Researcher: How does a nanobody grip a site made mostly of loops, where acidic and basic side chains mingle with hydrophobic ones? The target is an IclR family transcriptional regulator from Alphaproteobacteria.

Target sequence: MAEQGAQRQDPLFVNSLGKGLSVLQAFGSDWDALGLREIAQRTGLNTSAAQRFTHTLTQLGYLRKDERTRRYRLGPRMLNFAYSYLRANPLYDVAIPIVISVRDEWQETVNVSVLDDTDAVVAIRMPSQRRINSNTAIGRRMPAYCVSTGRAVLAWLSPEERKAVLDRTNFVRLTPRTNIDRASLEACLDQVRIDGFAMVEEEADLGEMAVAAPIFDGERKPIAALGITTSTAYWSMEDAREKLAPIVMQAATAISRSLQGWHAF

Starting nanobody: EVQLVESGGGLVQAGGSLRLSCAASGFIFSGNPMYWYRQAPGKQRVVVASIRSSGIALYSNSVKGRFTISRDNAKNTVYLQMNSLKPEDTAVYYCARRSNEFGPFVIHWGQGTQVTVSS

Folding the sequences together gives this model.
Amino acid sequence: MAEQGAQRQDPLFVNSLGKGLSVLQAFGSDWDALGLREIAQRTGLNTSAAQRFTHTLTQLGYLRKDERTRRYRLGPRMLNFAYSYLRANPLYDVAIPIVISVRDEWQETVNVSVLDDTDAVVAIRMPSQRRINSNTAIGRRMPAYCVSTGRAVLAWLSPEERKAVLDRTNFVRLTPRTNIDRASLEACLDQVRIDGFAMVEEEADLGEMAVAAPIFDGERKPIAALGITTSTAYWSMEDAREKLAPIVMQAATAISRSLQGWHAF
Amino acid sequence: EVQLVESGGGLVQAGGSLRLSCAASGFIFSGNPMYWYRQAPGKQRVVVASIRSSGIALYSNSVKGRFTISRDNAKNTVYLQMNSLKPEDTAVYYCARRSNEFGPFVIHWGQGTQVTVSS
């Protein structure tokens, strides 16, 4: 007897909802407005389906249509999701004054990032006053394996969760120094648990170095990491380990203490 | 959609110079860092230069002092001036944009332009 008779799709999954959300996802930050053809191409929907989902999302206020160009943009109603998420999560209110204090004292860029799937996503960014590079957009993403904040979270995931994340990870050499060997990366993560912090040197970008420590919720789940991102022009790895690592560890601990009694899902 | 079109590659003798260009469209160019990668035969694609939206340029050690990256935000174009070329610079050169705002991390690549440095 063939095995295919026992296999099933998830009967609770609503394909049309997934397709509708894919239309919203077509509007990344890299293009201001899209026409219907471009939406269909990016989503893989046929023209009729793309038109219907786009129309529905426009009627619901999540898209806006420019009648002159017939192109669409994300509407500001999208911010309702971000607002609700941030207000339900005490991490951000607790972390902001600590992040400011570290940035002001050390004159370095300070970030708090969370893990989403295989990426570290910037939740708070407080740029260095010494170099005003205004890339402070919340939601910036980097592969978790190549940034200090991502490694800090990965190191404290349960073995099962860490395996699942790394199994889904597409390891890409971003610089000549990027560690893309899974066995070597696992050893790095084990060392992060011993040290209490993660450090990277030019693995994500040229000239960039960073140090980070994990933030835990009240159930000791790693939910974020606080890190300093700086330059190999200003710090040797040895000096950063001696002087910056204790700072990120202390700041991350202070945030974690303020989250006791709360837990992330 | 994001389009990146490289030009300016070719055959050159060691010690020579080439200037690569990359015409970009489909995104807000002035707000994005831009990258040049290269892929030598049988090797992985690696970054050799980057330029931030502020104009700050960064280089791998293998090209520092010989290559200069620049950008013209009015023309949505990034350049790579390659001087004192060596045979080990032989590679396909790719212009790239690294998306990091919403959705998964993605690298958008151009078609690539061949640079061949003969000894």
């Amino acid at each position: 007897m063939a095995e295919q008779g026992a296999q099933r799709q998830d009967p609770l999954f609503v394909n049309s909802l997934g397709k509708g959300l894919s239309v919203l996802q077509a509007f990344g930050s890299d293009w201001d407005a899209l026409g219907l053809r471009e939406i269909a191409q990016r989503t893989g929907l046929n023209t009729s389906a793309a038109q219907r989902f786009t129309h529905t999302l426009t009627q619901l206020g999540y898209l806006r249509k420019d009648e002159r160009t017939r192109r669409y943009r994300l509407g500001p109603r999208m911010l309702n999701f971000a607002y609700s998420y941030l207000r339900a999560n005490p991490l951000y209110d607790v972390a902001i004054p600590i992040v400011i204090s570290v940035r002001d004292e050390w004159q370095e860029t300070v970030n708090v990032s969370v893990l989403d799937d295989t990426d570290a996503v910037v939740a708070i960014r407080m740029p260095s006053q010494r170099r005003i590079n205004s890339n402070t957009a919340i939601g910036r993403r980097m592969p978790a394996y190549c940034v200090s904040t991502g490694r800090a979270v990965l190191a404290w995931l349960s073995p099962e969760e860490r395996k699942a994340v790394l199994d889904r990870t597409n390891f890409v050499r971003l610089t000549p120094r990027t560690n893309i060997d899974r066995a070597s990366l696992e050893a790095c993560l084990d060392q992060v648990r011993i040290d209490g912090f993660a450090m990277v040197e030019e693995e994500a970008d040229l000239g960039e170095m960073a140090v980070a420590a994990p933030i835990f919720d009240g159930e000791r789940k790693p939910i974020a990491a606080l890190g300093i991102t700086t330059s190999t022009a200003y710090w040797s790895m040895e000096d950063a380990r001696e002087k910056l690592a204790p700072i990120v560890m202390q700041a991350a601990t202070a945030i974690s203490r303020s989250l006791q009694g709360w837990h992330a899902f | 959609e994001v389009q990146l079109v490289e030009s300016g590659g070719g055959l050159v003798q060691a010690g020579g110079s080439l200037r690569l260009s990359c015409a970009a469209s489909g995104f807000i160019f002035s707000g994005n860092p831009m990258y040049w990668y290269r892929q030598a035969p049988g090797k992985q694609r690696v970054v050799v230069a980057s330029i931030r939206s502020s104009g700050i340029a960064l280089y791998s050690n293998s090209v520092k002092g010989r290559f200069t990256i620049s950008r013209d935000n009015a023309k949505n174009t990034v350049y790579l001036q390659m001087n004192s070329l060596k045979p080990e610079d032989t590679a396909v050169y790719y212009c790239a944009r690294r998306s990091n705002e919403f959705g998964p991390f993605v690298i958008h690549w151009g078609q690539g332009t061949q640079v061949t440095v003969s000894s």

Modeller: It has to cover greasy surface while giving buried polar groups partners. Every structure and binding effect in these ranked variants is computed, not measured. Numbering is sequential along each chain, not an antibody scheme.

Researcher: What do the binder replacements S99→G and F102→G in CDR3 do?

Modeller: Computed binding goes up, making this the working design. Position 99 has no steady partner either way, while 102 shifts from grazing target G139 and R141 to grazing Q25 and G28. Binder R98 loses its salt bridge to target D205. The contacts don't explain the gain, though glycine may let the loop settle differently.

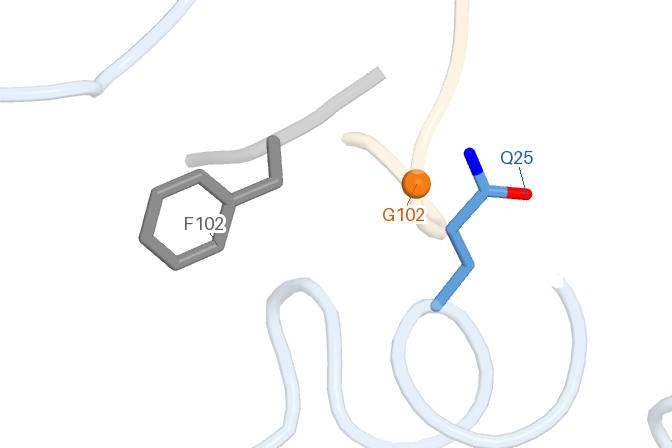
F102→G near target Q25, with the old binder laid onto the new pose (old side chain gray, new orange, target blue). In every panel, a dashed line is a polar contact in that particular model; the text goes by what most predictions agree on, which may be fewer bonds.

Researcher: And Y35→R in CDR1 with S50→M in CDR2?

Modeller: The variant is far less likely to bind, by the model, and has no reliable pose. Binder Y35 hydrogen-bonds to and rests against target D205, while S50 skims D205 and L206. Longer side chains may not fit there.

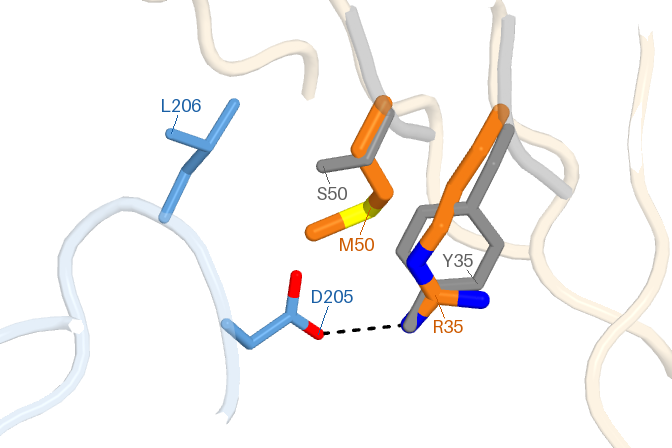
Y35→R and S50→M beside target D205 and L206.

Researcher: What about R98→P, N100→T and P104→K in CDR3?

Modeller: The modelled interaction gets much weaker, and placement is uncertain. In the working design, R98 hydrogen-bonds to target A204's backbone, N100 bonds to target S29, and P104 brushes target D119. Proline cannot reproduce arginine's bond, but no replacement is isolated.

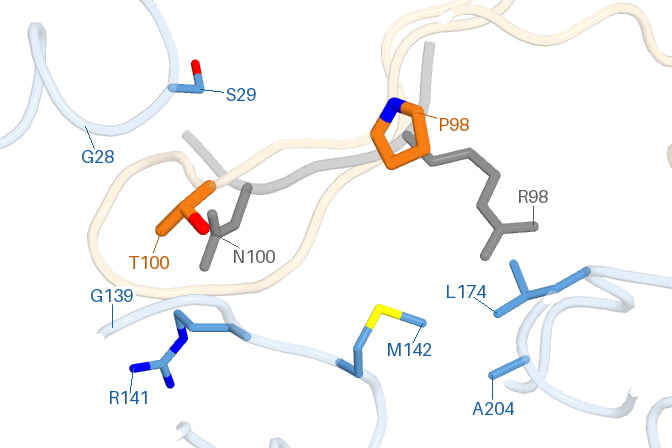
N100→T and R98→P among target S29, R141, L174 and A204.

Researcher: How does G31→L in CDR1 fare with P104→K?

Modeller: The modelled interaction gets stronger, and both are kept. Position 31 trades a backbone hydrogen bond to target N135 for glancing contact, and binder R98 gains a bond to target L174's backbone. K104 only grazes target D119 and R141, though its charge may suit the aspartate. So lysine alone probably doesn't explain the previous round.

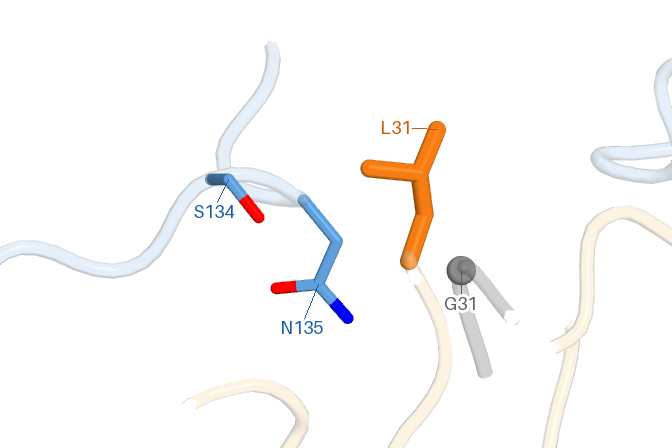
G31→L beside target S134 and N135.

Researcher: What follows from I28→T in CDR1 and R98→W?

Modeller: Computed binding goes down. Either residue at 28 lies against target W31. Tryptophan packs against target M142, L174 and D205 but gives up arginine's bonds to the L174 and A204 backbones, suggesting that packing is a poor substitute.

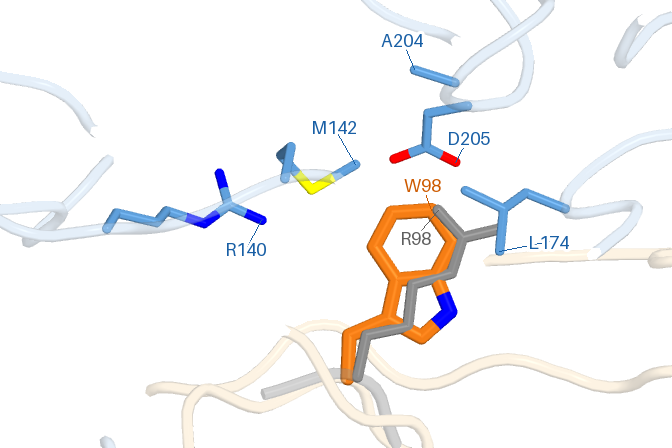
R98→W among target M142, L174, A204 and D205.

Researcher: And L31→D, G99→D and N100→V?

Modeller: Computed binding drops sharply. Binder D31 gains a backbone bond to target N135, but D99 puts negative charge near target D30. Valine keeps contact with target R141 while losing N100's bonds to S29 and R141. Repulsion and lost bonds plausibly both contribute.

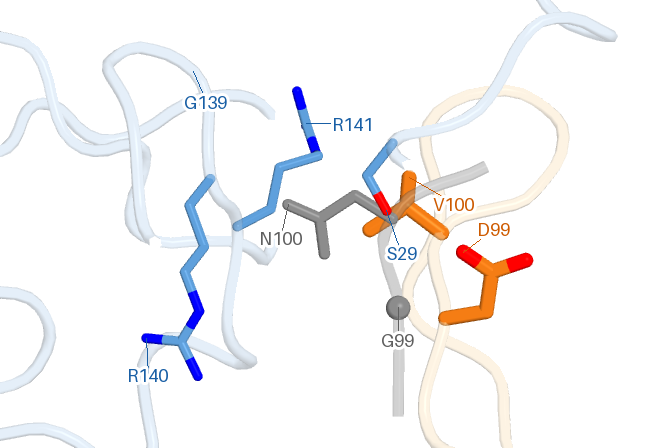
N100→V and G99→D near target S29, R140 and R141.

Researcher: What about L31→S with R98→D?

Modeller: By the model, binding is far less likely. Serine has no steady partner, where leucine made only light contact. Aspartate forms a salt bridge with target R140, but the bonds to L174 and A204 vanish. A carboxylate cannot donate hydrogen bonds to backbone carbonyls, which may be the trouble.

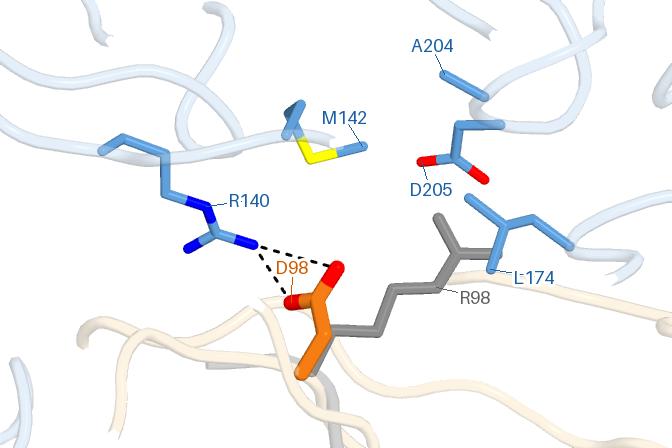
R98→D with target R140, L174 and A204.

Researcher: How do N32→G in CDR1 and F105→R in CDR3 fare?

Modeller: The modelled interaction weakens greatly, leaving no dependable pose. Binder N32 merely brushes target N135, whereas F105 sits on M142, P143 and L174. Putting charge on that hydrophobic patch is the likelier culprit.

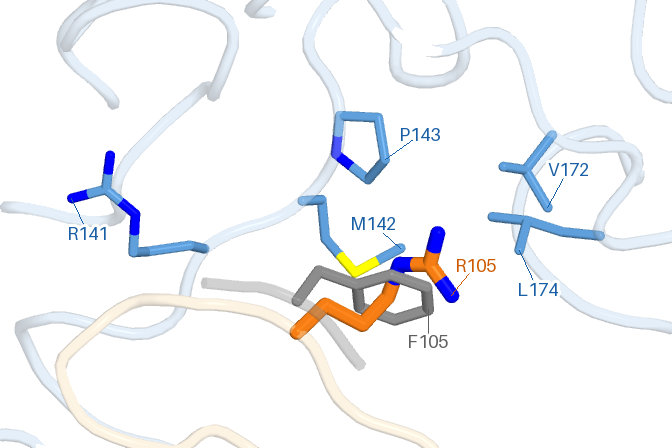
F105→R beside target M142, P143 and L174.

Researcher: And N100→Q with I107→W, both in CDR3?

Modeller: Computed binding falls. Glutamine bonds to the backbones of target S29, G139 and R141, and tryptophan makes fuller contact with target L174. However, binder R97 loses its bond to S29, and binder R98 its bond to L174. The larger residues may disturb their neighbours.

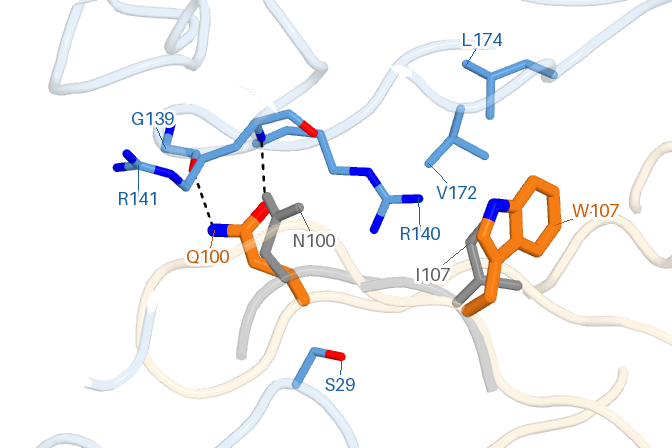
N100→Q and I107→W with target S29, G139, R141 and L174.

Researcher: What happens with Y35→L and, in CDR3, R97→Q?

Modeller: The model makes binding much less likely. Leucine loses tyrosine's hydrogen bond and packing with target D205. Glutamine loses arginine's bond to target S29 and salt bridge with D30. Two polar attachments go together, so their shares are unknown.

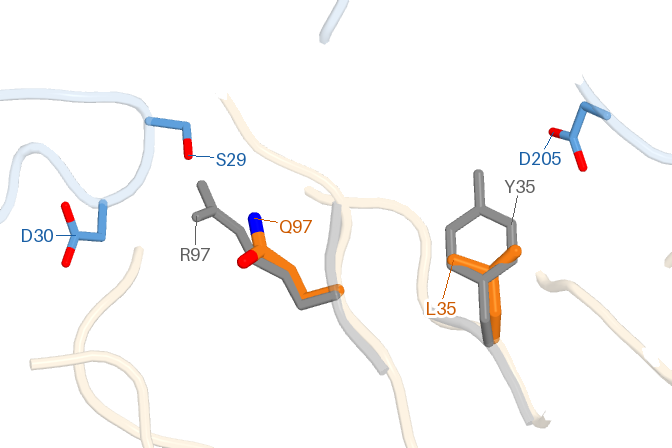
R97→Q and Y35→L with target S29, D30 and D205.

Researcher: What about P33→N in CDR1, with G102→N and G103→A in CDR3?

Modeller: Computed binding rises, and all three enter the working design. Position 33 shifts its faint contact from target N135 to D205, while 102 and 103 keep their backbone bonds to target Q25 and R141. Binder N100, K104 and F105 gain hydrogen bonds to target G139, T118 and D119 respectively, although R97 loses its salt bridge. The loop may be seated better overall.

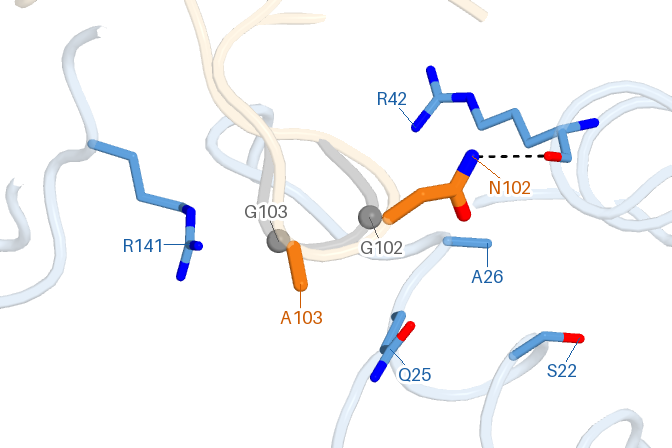
G103→A and G102→N near target Q25 and R141.

Researcher: And G26→R in CDR1, with R98→W and F105→A?

Modeller: The modelled interaction gets weaker. Binder R26 pairs with target E38 but approaches the like charge of target R71. Tryptophan again forfeits both of R98's bonds, and alanine keeps most of F105's contacts but no longer reaches target L174. Those losses seem to outweigh the salt bridge.

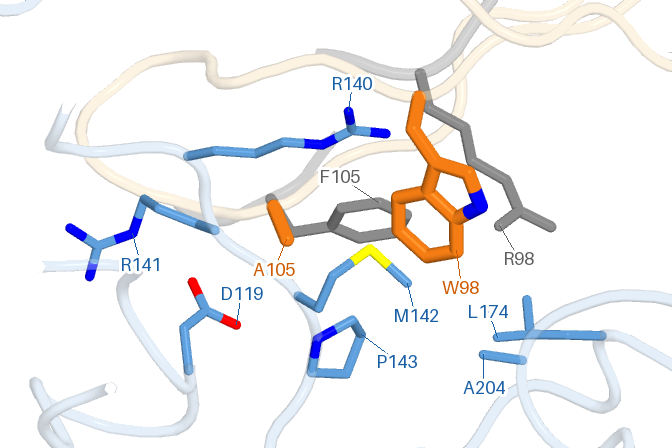
F105→A and R98→W among target M142, P143, L174 and A204.

Researcher: What do R52→K in CDR2 and E101→A in CDR3 do?

Modeller: Computed binding is essentially unchanged, so the working design stays. Lysine loses the bond to target L206's backbone, while alanine removes a negative charge near target D30. The effects may cancel, or both may be small.

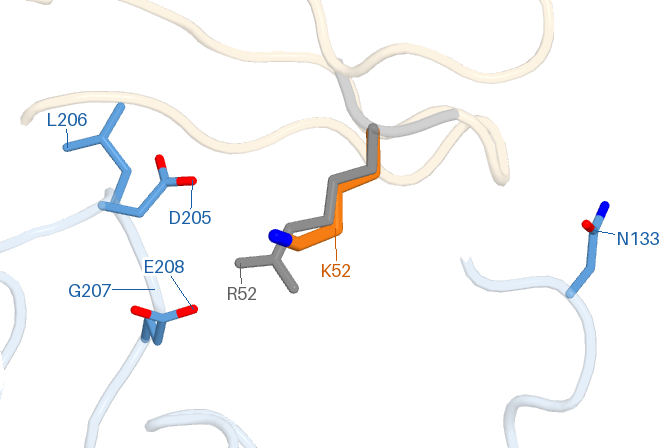
R52→K near target D205 and L206.

Researcher: How about L31→I with Y35→Q?

Modeller: This variant is far less likely to bind, by the model, and cannot be placed confidently. In the working design, L31 now leans on target W31, and Y35 still engages target D205. Glutamine can hydrogen-bond but lacks the ring; isoleucine's different branching might also matter.

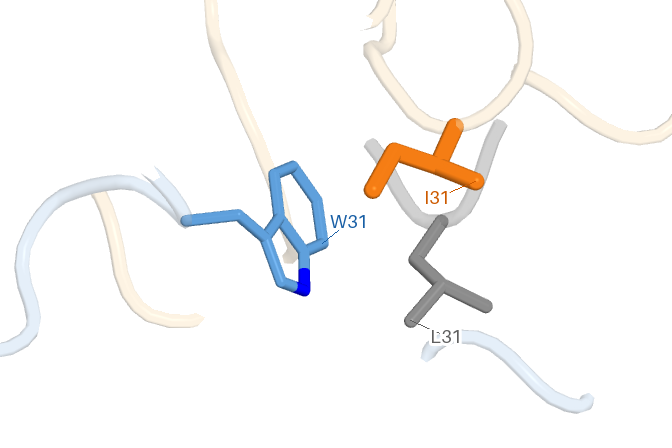
L31→I beside target W31.

Researcher: And S54→R in CDR2 with R98→Q?

Modeller: Computed binding goes down. Like serine, R54 only skims target N133, now brushing R130 and R131 too. Glutamine loses the bonds to target L174 and A204, perhaps lacking arginine's reach, and binder K104 loses a salt bridge with target D117.

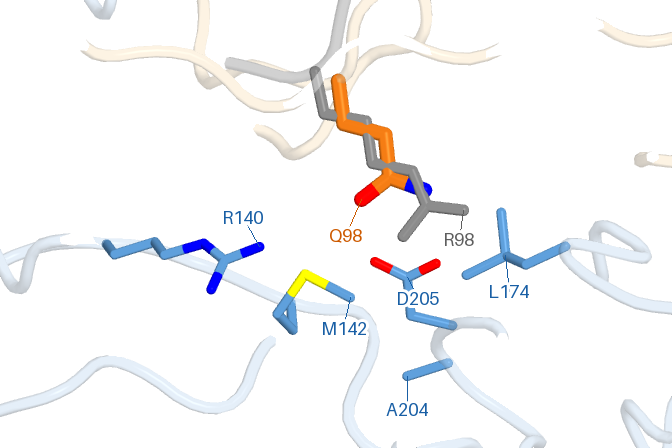
R98→Q with target R140, M142, L174 and A204.

Researcher: What about I28→V with S50→W?

Modeller: The modelled interaction becomes much weaker, with no trustworthy pose. Valine shortens a side chain resting on target W31, while tryptophan adds bulk beside target D205 and L206. Crowding would also fit the earlier methionine round, but remains an inference.

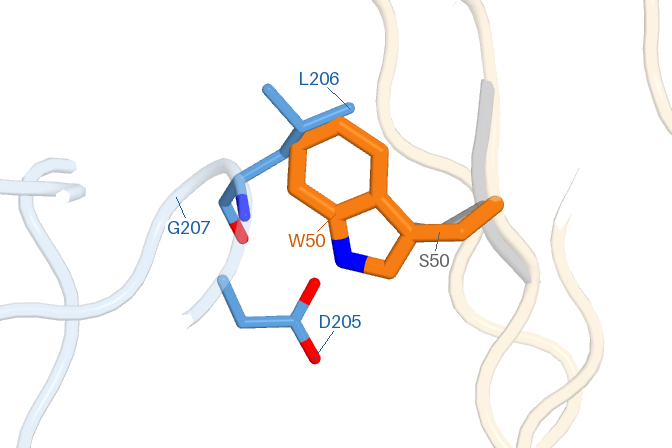
S50→W near target D205, L206 and G207, with the variant laid onto the earlier design's pose.

Researcher: Which design ranks highest overall?

Modeller: The one carrying G31→L, P33→N, S99→G, F102→N, G103→A and P104→K. Its computed binding is far above the start's, and its interface is confidently predicted.

Its sequence: EVQLVESGGGLVQAGGSLRLSCAASGFIFSLNNMYWYRQAPGKQRVVVASIRSSGIALYSNSVKGRFTISRDNAKNTVYLQMNSLKPEDTAVYYCARRGNENAKFVIHWGQGTQVTVSS

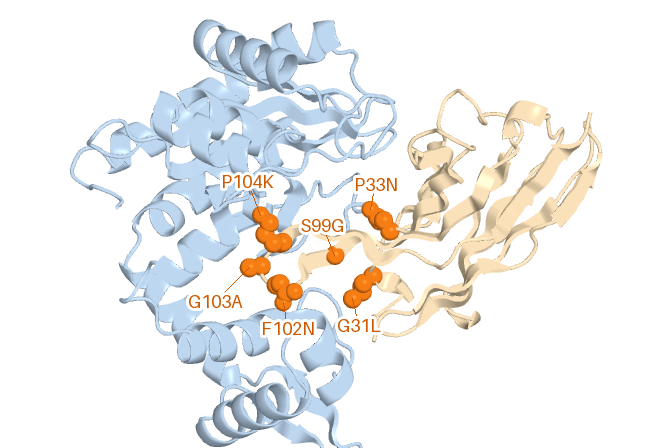
The whole final complex, target pale blue and binder pale orange, with side chains that differ from the start as orange spheres.

Researcher: What does this target want from a binder?

Modeller: The predictions favor a CDR3 that hydrogen-bonds to target backbone: arginine at 98 for L174 and A204, and asparagine at 100 for S29, G139 and R141. Around these, they favor phenylalanine at 105 on the hydrophobic patch, lysine at 104 near target D117 and D119, and arginine at 97 by target S29. In CDR1, they favor tyrosine at 35 against target D205, with aliphatic residues at 28 and 31 on target W31.

They argue against bulk at binder position 50, acid at 98 or 99, charge at 105, and trading hydrogen bonds for packing. Because replacements come in groups, each preference is an inference.